User: The target is human FERM and PDZ domain-containing protein 2 (FRMPD2).

Target sequence: RDLCVVLLNGQHLEVKCDVESTVGAVFNAVTSFANLEELTYFGLAYMKSKEFFFLDSETRLCKIAPEGWREQPQKTSMNTFTLFLRIKFFVSHYGLLQHSLTRHQFYLQLRKDILEERLYCNEEILLQLGVLALQAEFGNYPKEQVESKPYFHVEDYIPASLIERMTALRVQVEVSEMHRLSSALWGEDAELKFLRVTQQLPEYGVLVHQVFSEKRRPEEEMALGICAKGVIVYEVKNNSRIAMLRFQWRETGKISTYQKKFTITSSVTGKKHTFVTDSAKTSKYLLDLCSAQHGFNAQMG

Starting nanobody, numbered sequentially along the chain: EVQLLESGGGLVQPGGSLRLSCAASGFTFSDYYMSWVRQAPGKGPEWVSGIDTSGGSTYYARSVKGRFTISRDNSKNTLYLQMNSLRAEDTAVYYCARGGSETYYIDEGYFDYRGQGTLVTVSS

Every structure and outcome here is computed rather than measured.

Would D31S/D107E leave the nanobody binding the target any differently?

Model: No, it is predicted to bind just as poorly. The substitutions remove a charge from CDR1 and lengthen an acidic side chain in CDR3, but neither design docks convincingly. The starting sequence stays as the baseline.

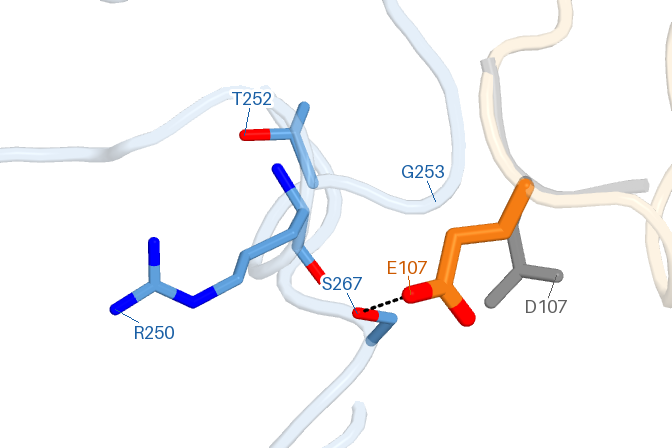
D107E near target R250, T252, G253 and S267, with the old side chain gray, the new one orange and target residues blue. Only one of the repeated predictions is pictured each time, with dashes for its possible hydrogen bonds; the description keeps to bonds found in a majority of the models.

User: Would swapping the baseline for the S101T/Y113H mutant improve our hit?

Model: No, it is predicted to be a lateral change. CDR3 gains a methyl group at 101 and a smaller ring at 113, yet the binder's placement remains uncertain. The baseline stays.

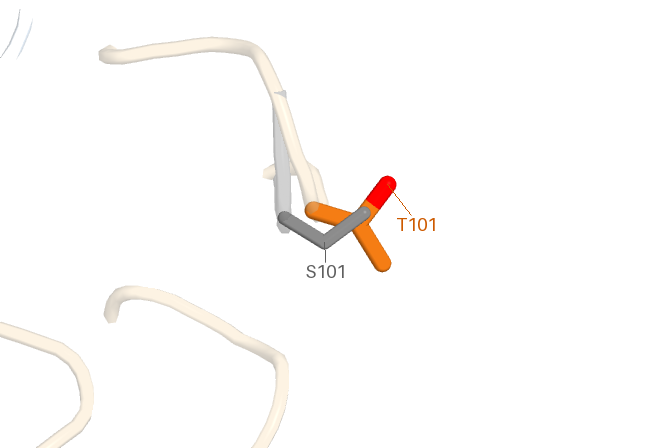
S101T, with no target residue close enough to draw.

User: Does D31S/E108P gain or lose affinity compared with the baseline?

Model: It gains predicted affinity and becomes the baseline. Proline removes a charge and may stiffen CDR3, but there are still no reliable contacts to explain the gain, and neither substitution is tested alone.

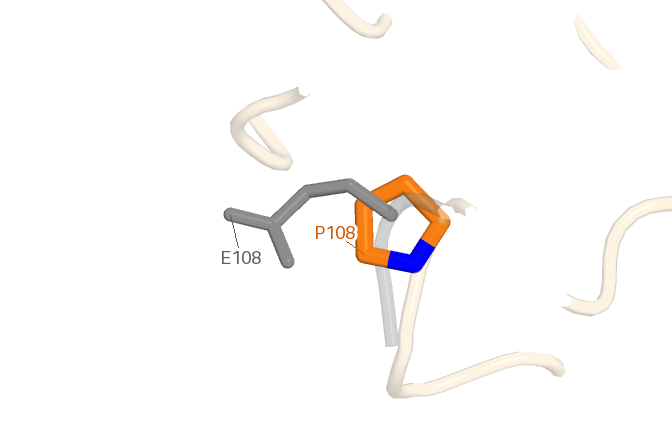
E108P, with no target residue within drawing range.

User: Should the G56Y/Y59R mutant bind worse than the baseline?

Model: Yes, it is expected to bind worse and is dropped. CDR2 trades a flexible glycine for a bulky ring, and a tyrosine for a positive charge. Without a dependable pose for either design, the cause is unclear.

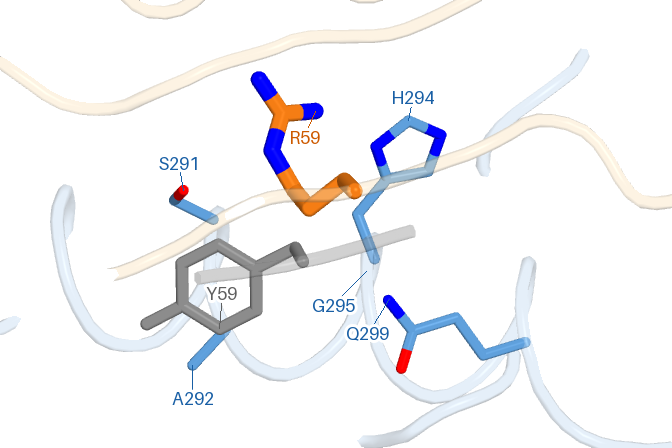
Y59R with target S291, A292, H294, G295 and Q299.

User: Should Y33G/S35H/P108E go into the affinity-maturation round?

Model: No; it seems to undermine predicted binding. It removes a ring and adds a histidine in CDR1 while undoing the CDR3 proline. Docking remains unresolved, and no single substitution can be blamed.

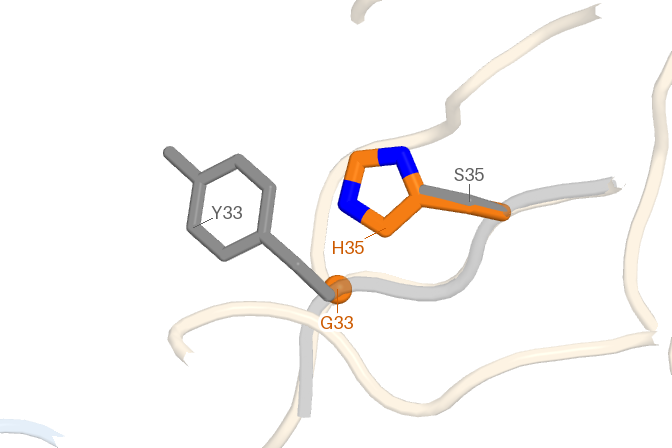
Y33G/S35H, with the old binder laid onto the new pose and no target residue near enough to draw.

User: Claim: the Y33G/D107E mutant and the baseline bind about equally. True or false?

Model: False; the mutant is predicted to bind far better and becomes the baseline. A defined pose emerges, in which binder E107 forms a backbone-to-backbone hydrogen bond with G253 in a target strand and also hydrogen-bonds to target loop residue S267. Binder G33 makes no lasting contact.

Losing the tyrosine may give CDR3 room to settle, while glutamate offers extra reach. Each substitution has already appeared in a mutant that brings no gain, so the benefit may depend on the combination.

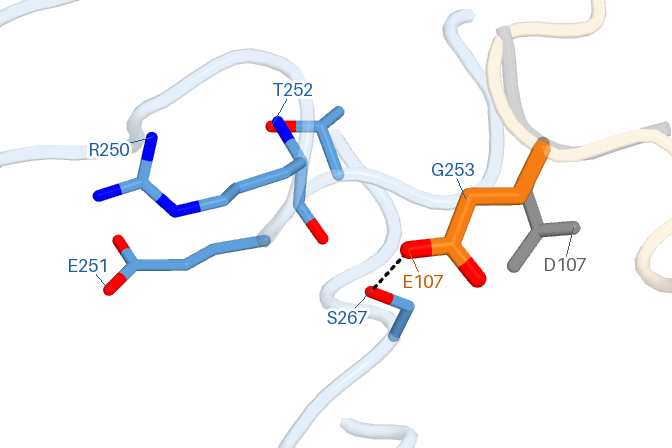
D107E with target R250, E251, T252, G253 and S267.

User: Would E102W/T103N/I106Y make the nanobody bind any differently?

Model: Yes, far more weakly in the prediction, so the baseline stays. Before these CDR3 changes, binder E102 forms a salt bridge with target K284, binder T103 hydrogen-bonds to target S256, and binder I106 nestles among target W249, T252, I255 and H294. Afterwards, no reliable pose remains. The lost charge or crowding by two large rings could be responsible, but the three effects cannot be separated.

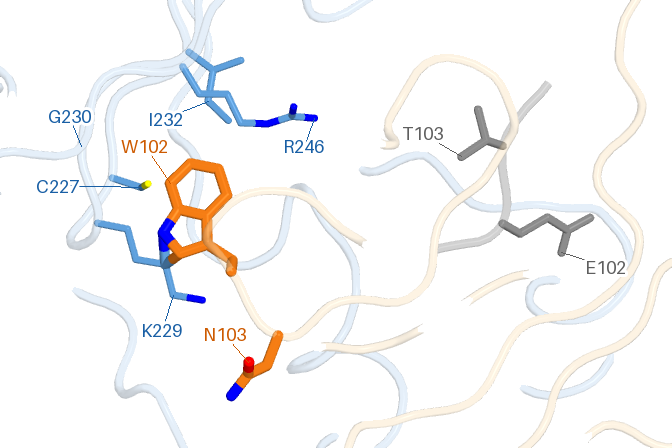
E102W/T103N, with the old binder laid onto the new pose, beside target C227, K229, G230, I232 and R246.

User: Would moving to T103S/E107M/Y110Q improve our hit?

Model: No, it is a large predicted setback and is not kept. In the baseline's CDR3, T103 rests against target K254, and binder Y110 lies across target G253, K254, T265 and S267. The mutant no longer docks convincingly. Serine and glutamine plausibly offer too little packing surface, and methionine is a poor replacement for glutamate in the hydrogen bond to target S267.

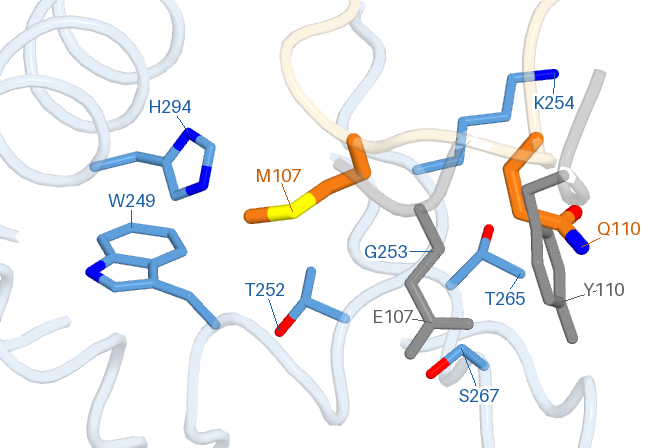
E107M/Y110Q with target W249, T252, G253, K254, T265, S267 and H294.

User: Explain whether E107N/D112Q/Y113H gains or loses affinity.

Model: It gains predicted affinity and becomes the baseline. Binder N107 keeps the backbone bond to target G253 and now sits snugly against it, though the hydrogen bond to target S267 goes. Binder positions 112 and 113, also in CDR3, have no persistent target contact before or after. Removing two negative charges may help, but the credit belongs to the set.

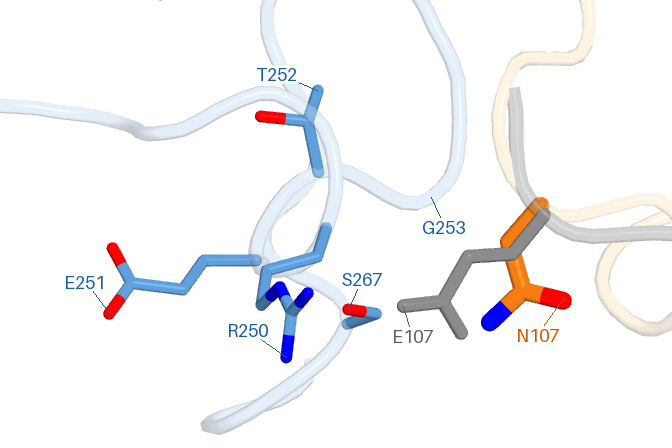
E107N with target R250, E251, T252, G253 and S267.

User: In deciding what to keep, should we expect S54E to bind worse?

Model: No, its modelled binding is about the same, and the baseline stays. Neither serine nor glutamate at this CDR2 position steadily touches the target, which probably explains the tolerance. A new contact between binder framework residue R62 and target E58 brings no evident benefit.

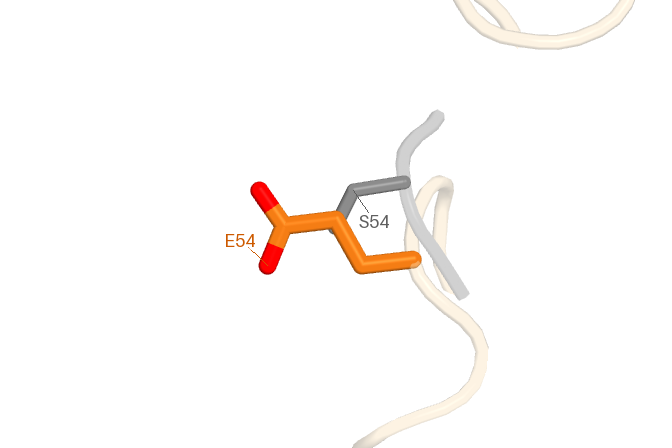
S54E, with no target residue close enough to show.

User: Should N107D go into the maturation round?

Model: No; it is predicted to undermine binding severely. Binder D107 keeps the backbone bond and packing with target G253 and adds contact with target S267. Elsewhere, however, two salt bridges disappear: binder R62 to target D56, and binder E102 to target K284. That arginine instead hydrogen-bonds to the target backbone at A298 and Q299.

The local contacts do not explain the loss, which may reflect a shift across the interface. Negative charge alone is an incomplete explanation, since glutamate at 107 supports a defined pose in the previous baseline.

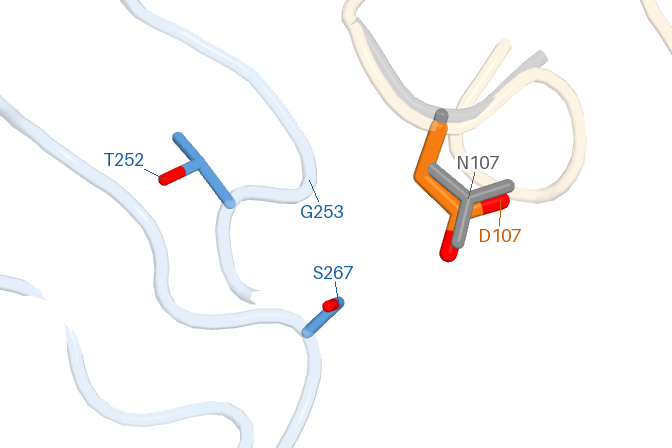
N107D with target T252, G253 and S267.

User: Claim: the G100R/N107D mutant binds about as well as the baseline. True or false?

Model: False; its computed binding is far worse, and it is dropped. Binder G100 has no steady contact in the baseline, while binder N107 bonds to target G253; the mutant has no trustworthy pose. Arginine might distort CDR3, but N107D is already very costly alone, so the arginine's share is unknown.

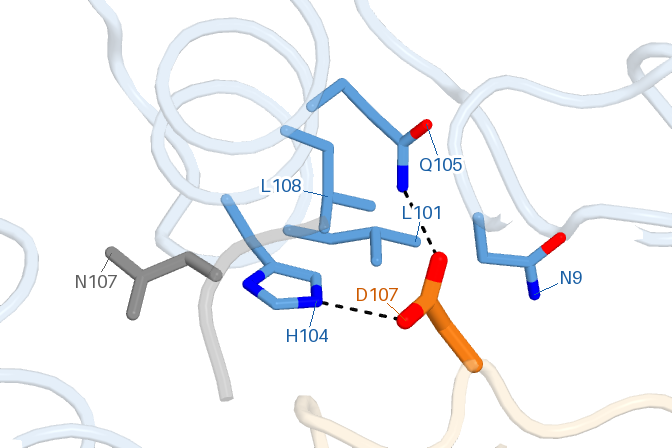
N107D, with the old binder laid onto the new pose, beside target N9, L101, H104, Q105 and L108.

User: Would E102D leave the nanobody binding any differently?

Model: Yes, it is predicted to bind far more weakly, so glutamate stays. Binder E102 pairs with the backbone of target T257 and reaches a target helix, touching L287 and forming the salt bridge with K284. Aspartate keeps the backbone pairing and adds contacts with T257, but loses the helix. Binder R62 also loses its salt bridge to target D56, and binder T103 its hydrogen bond to target S256. With the charge unchanged, the side chain seems one methylene too short.

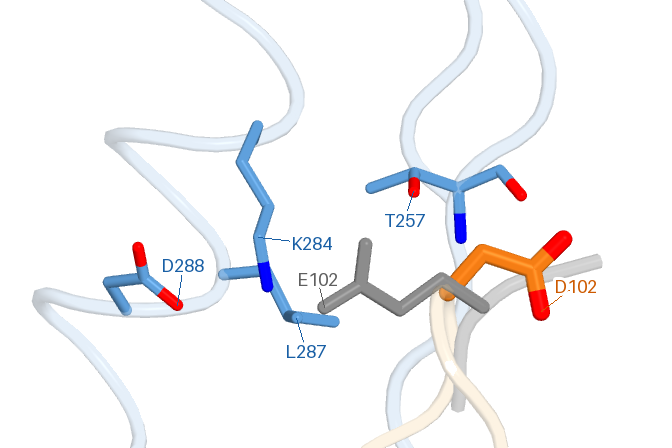
E102D with target T257, K284, L287 and D288.

User: Would replacing the baseline with G50A/E102L/Q112D improve our hit?

Model: No, the prediction is that it is probably a setback, so the baseline stands. Binder L102 keeps the backbone bond to target T257 and still touches target K284, but loses the salt bridge and the contact with target L287. Binder positions 50, in CDR2, and 112 make no steady contact in either design. The lost charge pair is a plausible cause, though the other substitutions could act indirectly.

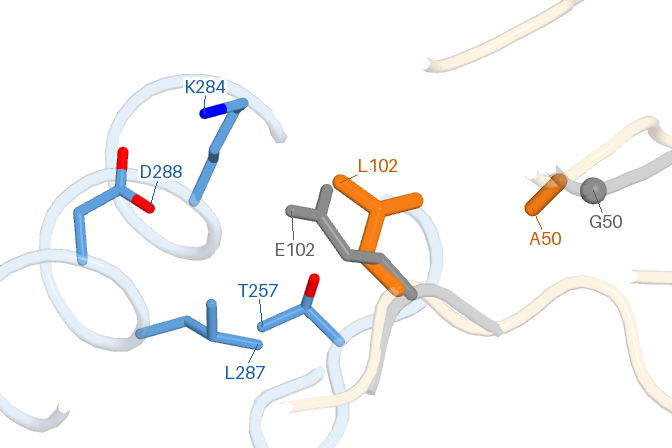
G50A/E102L with target T257, K284, L287 and D288.

User: Which design comes out best overall?

Model: The one carrying D31S/Y33G/D107N/E108P/D112Q/Y113H. It is predicted to bind far better than the start, with moderate confidence in its interface.

Final sequence: EVQLLESGGGLVQPGGSLRLSCAASGFTFSSYGMSWVRQAPGKGPEWVSGIDTSGGSTYYARSVKGRFTISRDNSKNTLYLQMNSLRAEDTAVYYCARGGSETYYINPGYFQHRGQGTLVTVSS

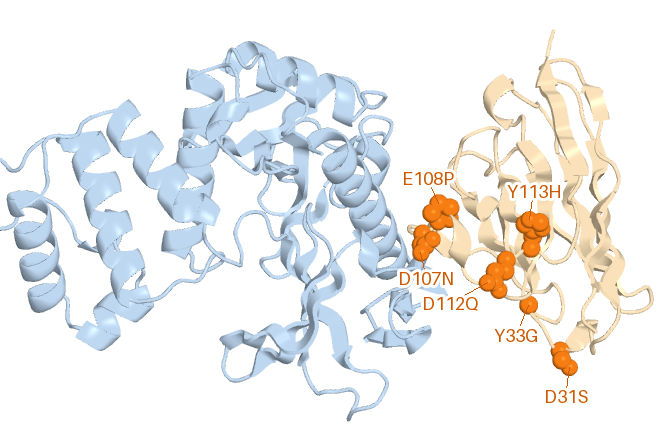
The final complex, with the target pale blue, the binder pale orange and side chains that differ from the start as orange spheres.

User: What does this target want from a binder?

Model: The predictions favor a CDR3 that pairs its backbone along a target strand: binder E102 with target T257, binder Y104 with target I255, and binder I106 and N107 with target G253.

At binder position 102, they favor glutamate, long enough to reach target K284 despite the like charge of target D288 nearby. At 107, neutral asparagine is preferred to aspartate. The modelled interface also uses a small hydroxyl side chain at binder 103, aromatic rings at 104, 105 and 110, and a branched hydrophobe at 106, with framework R62 pairing with target D56, although none of these is tested singly. Binder G33 and P108 arrive in improving combinations and may help shape the loop.

The predictions argue against aspartate at binder 102 or 107 and, less specifically, against combinations that put large rings at 102 and 106 or strip the ring from 110.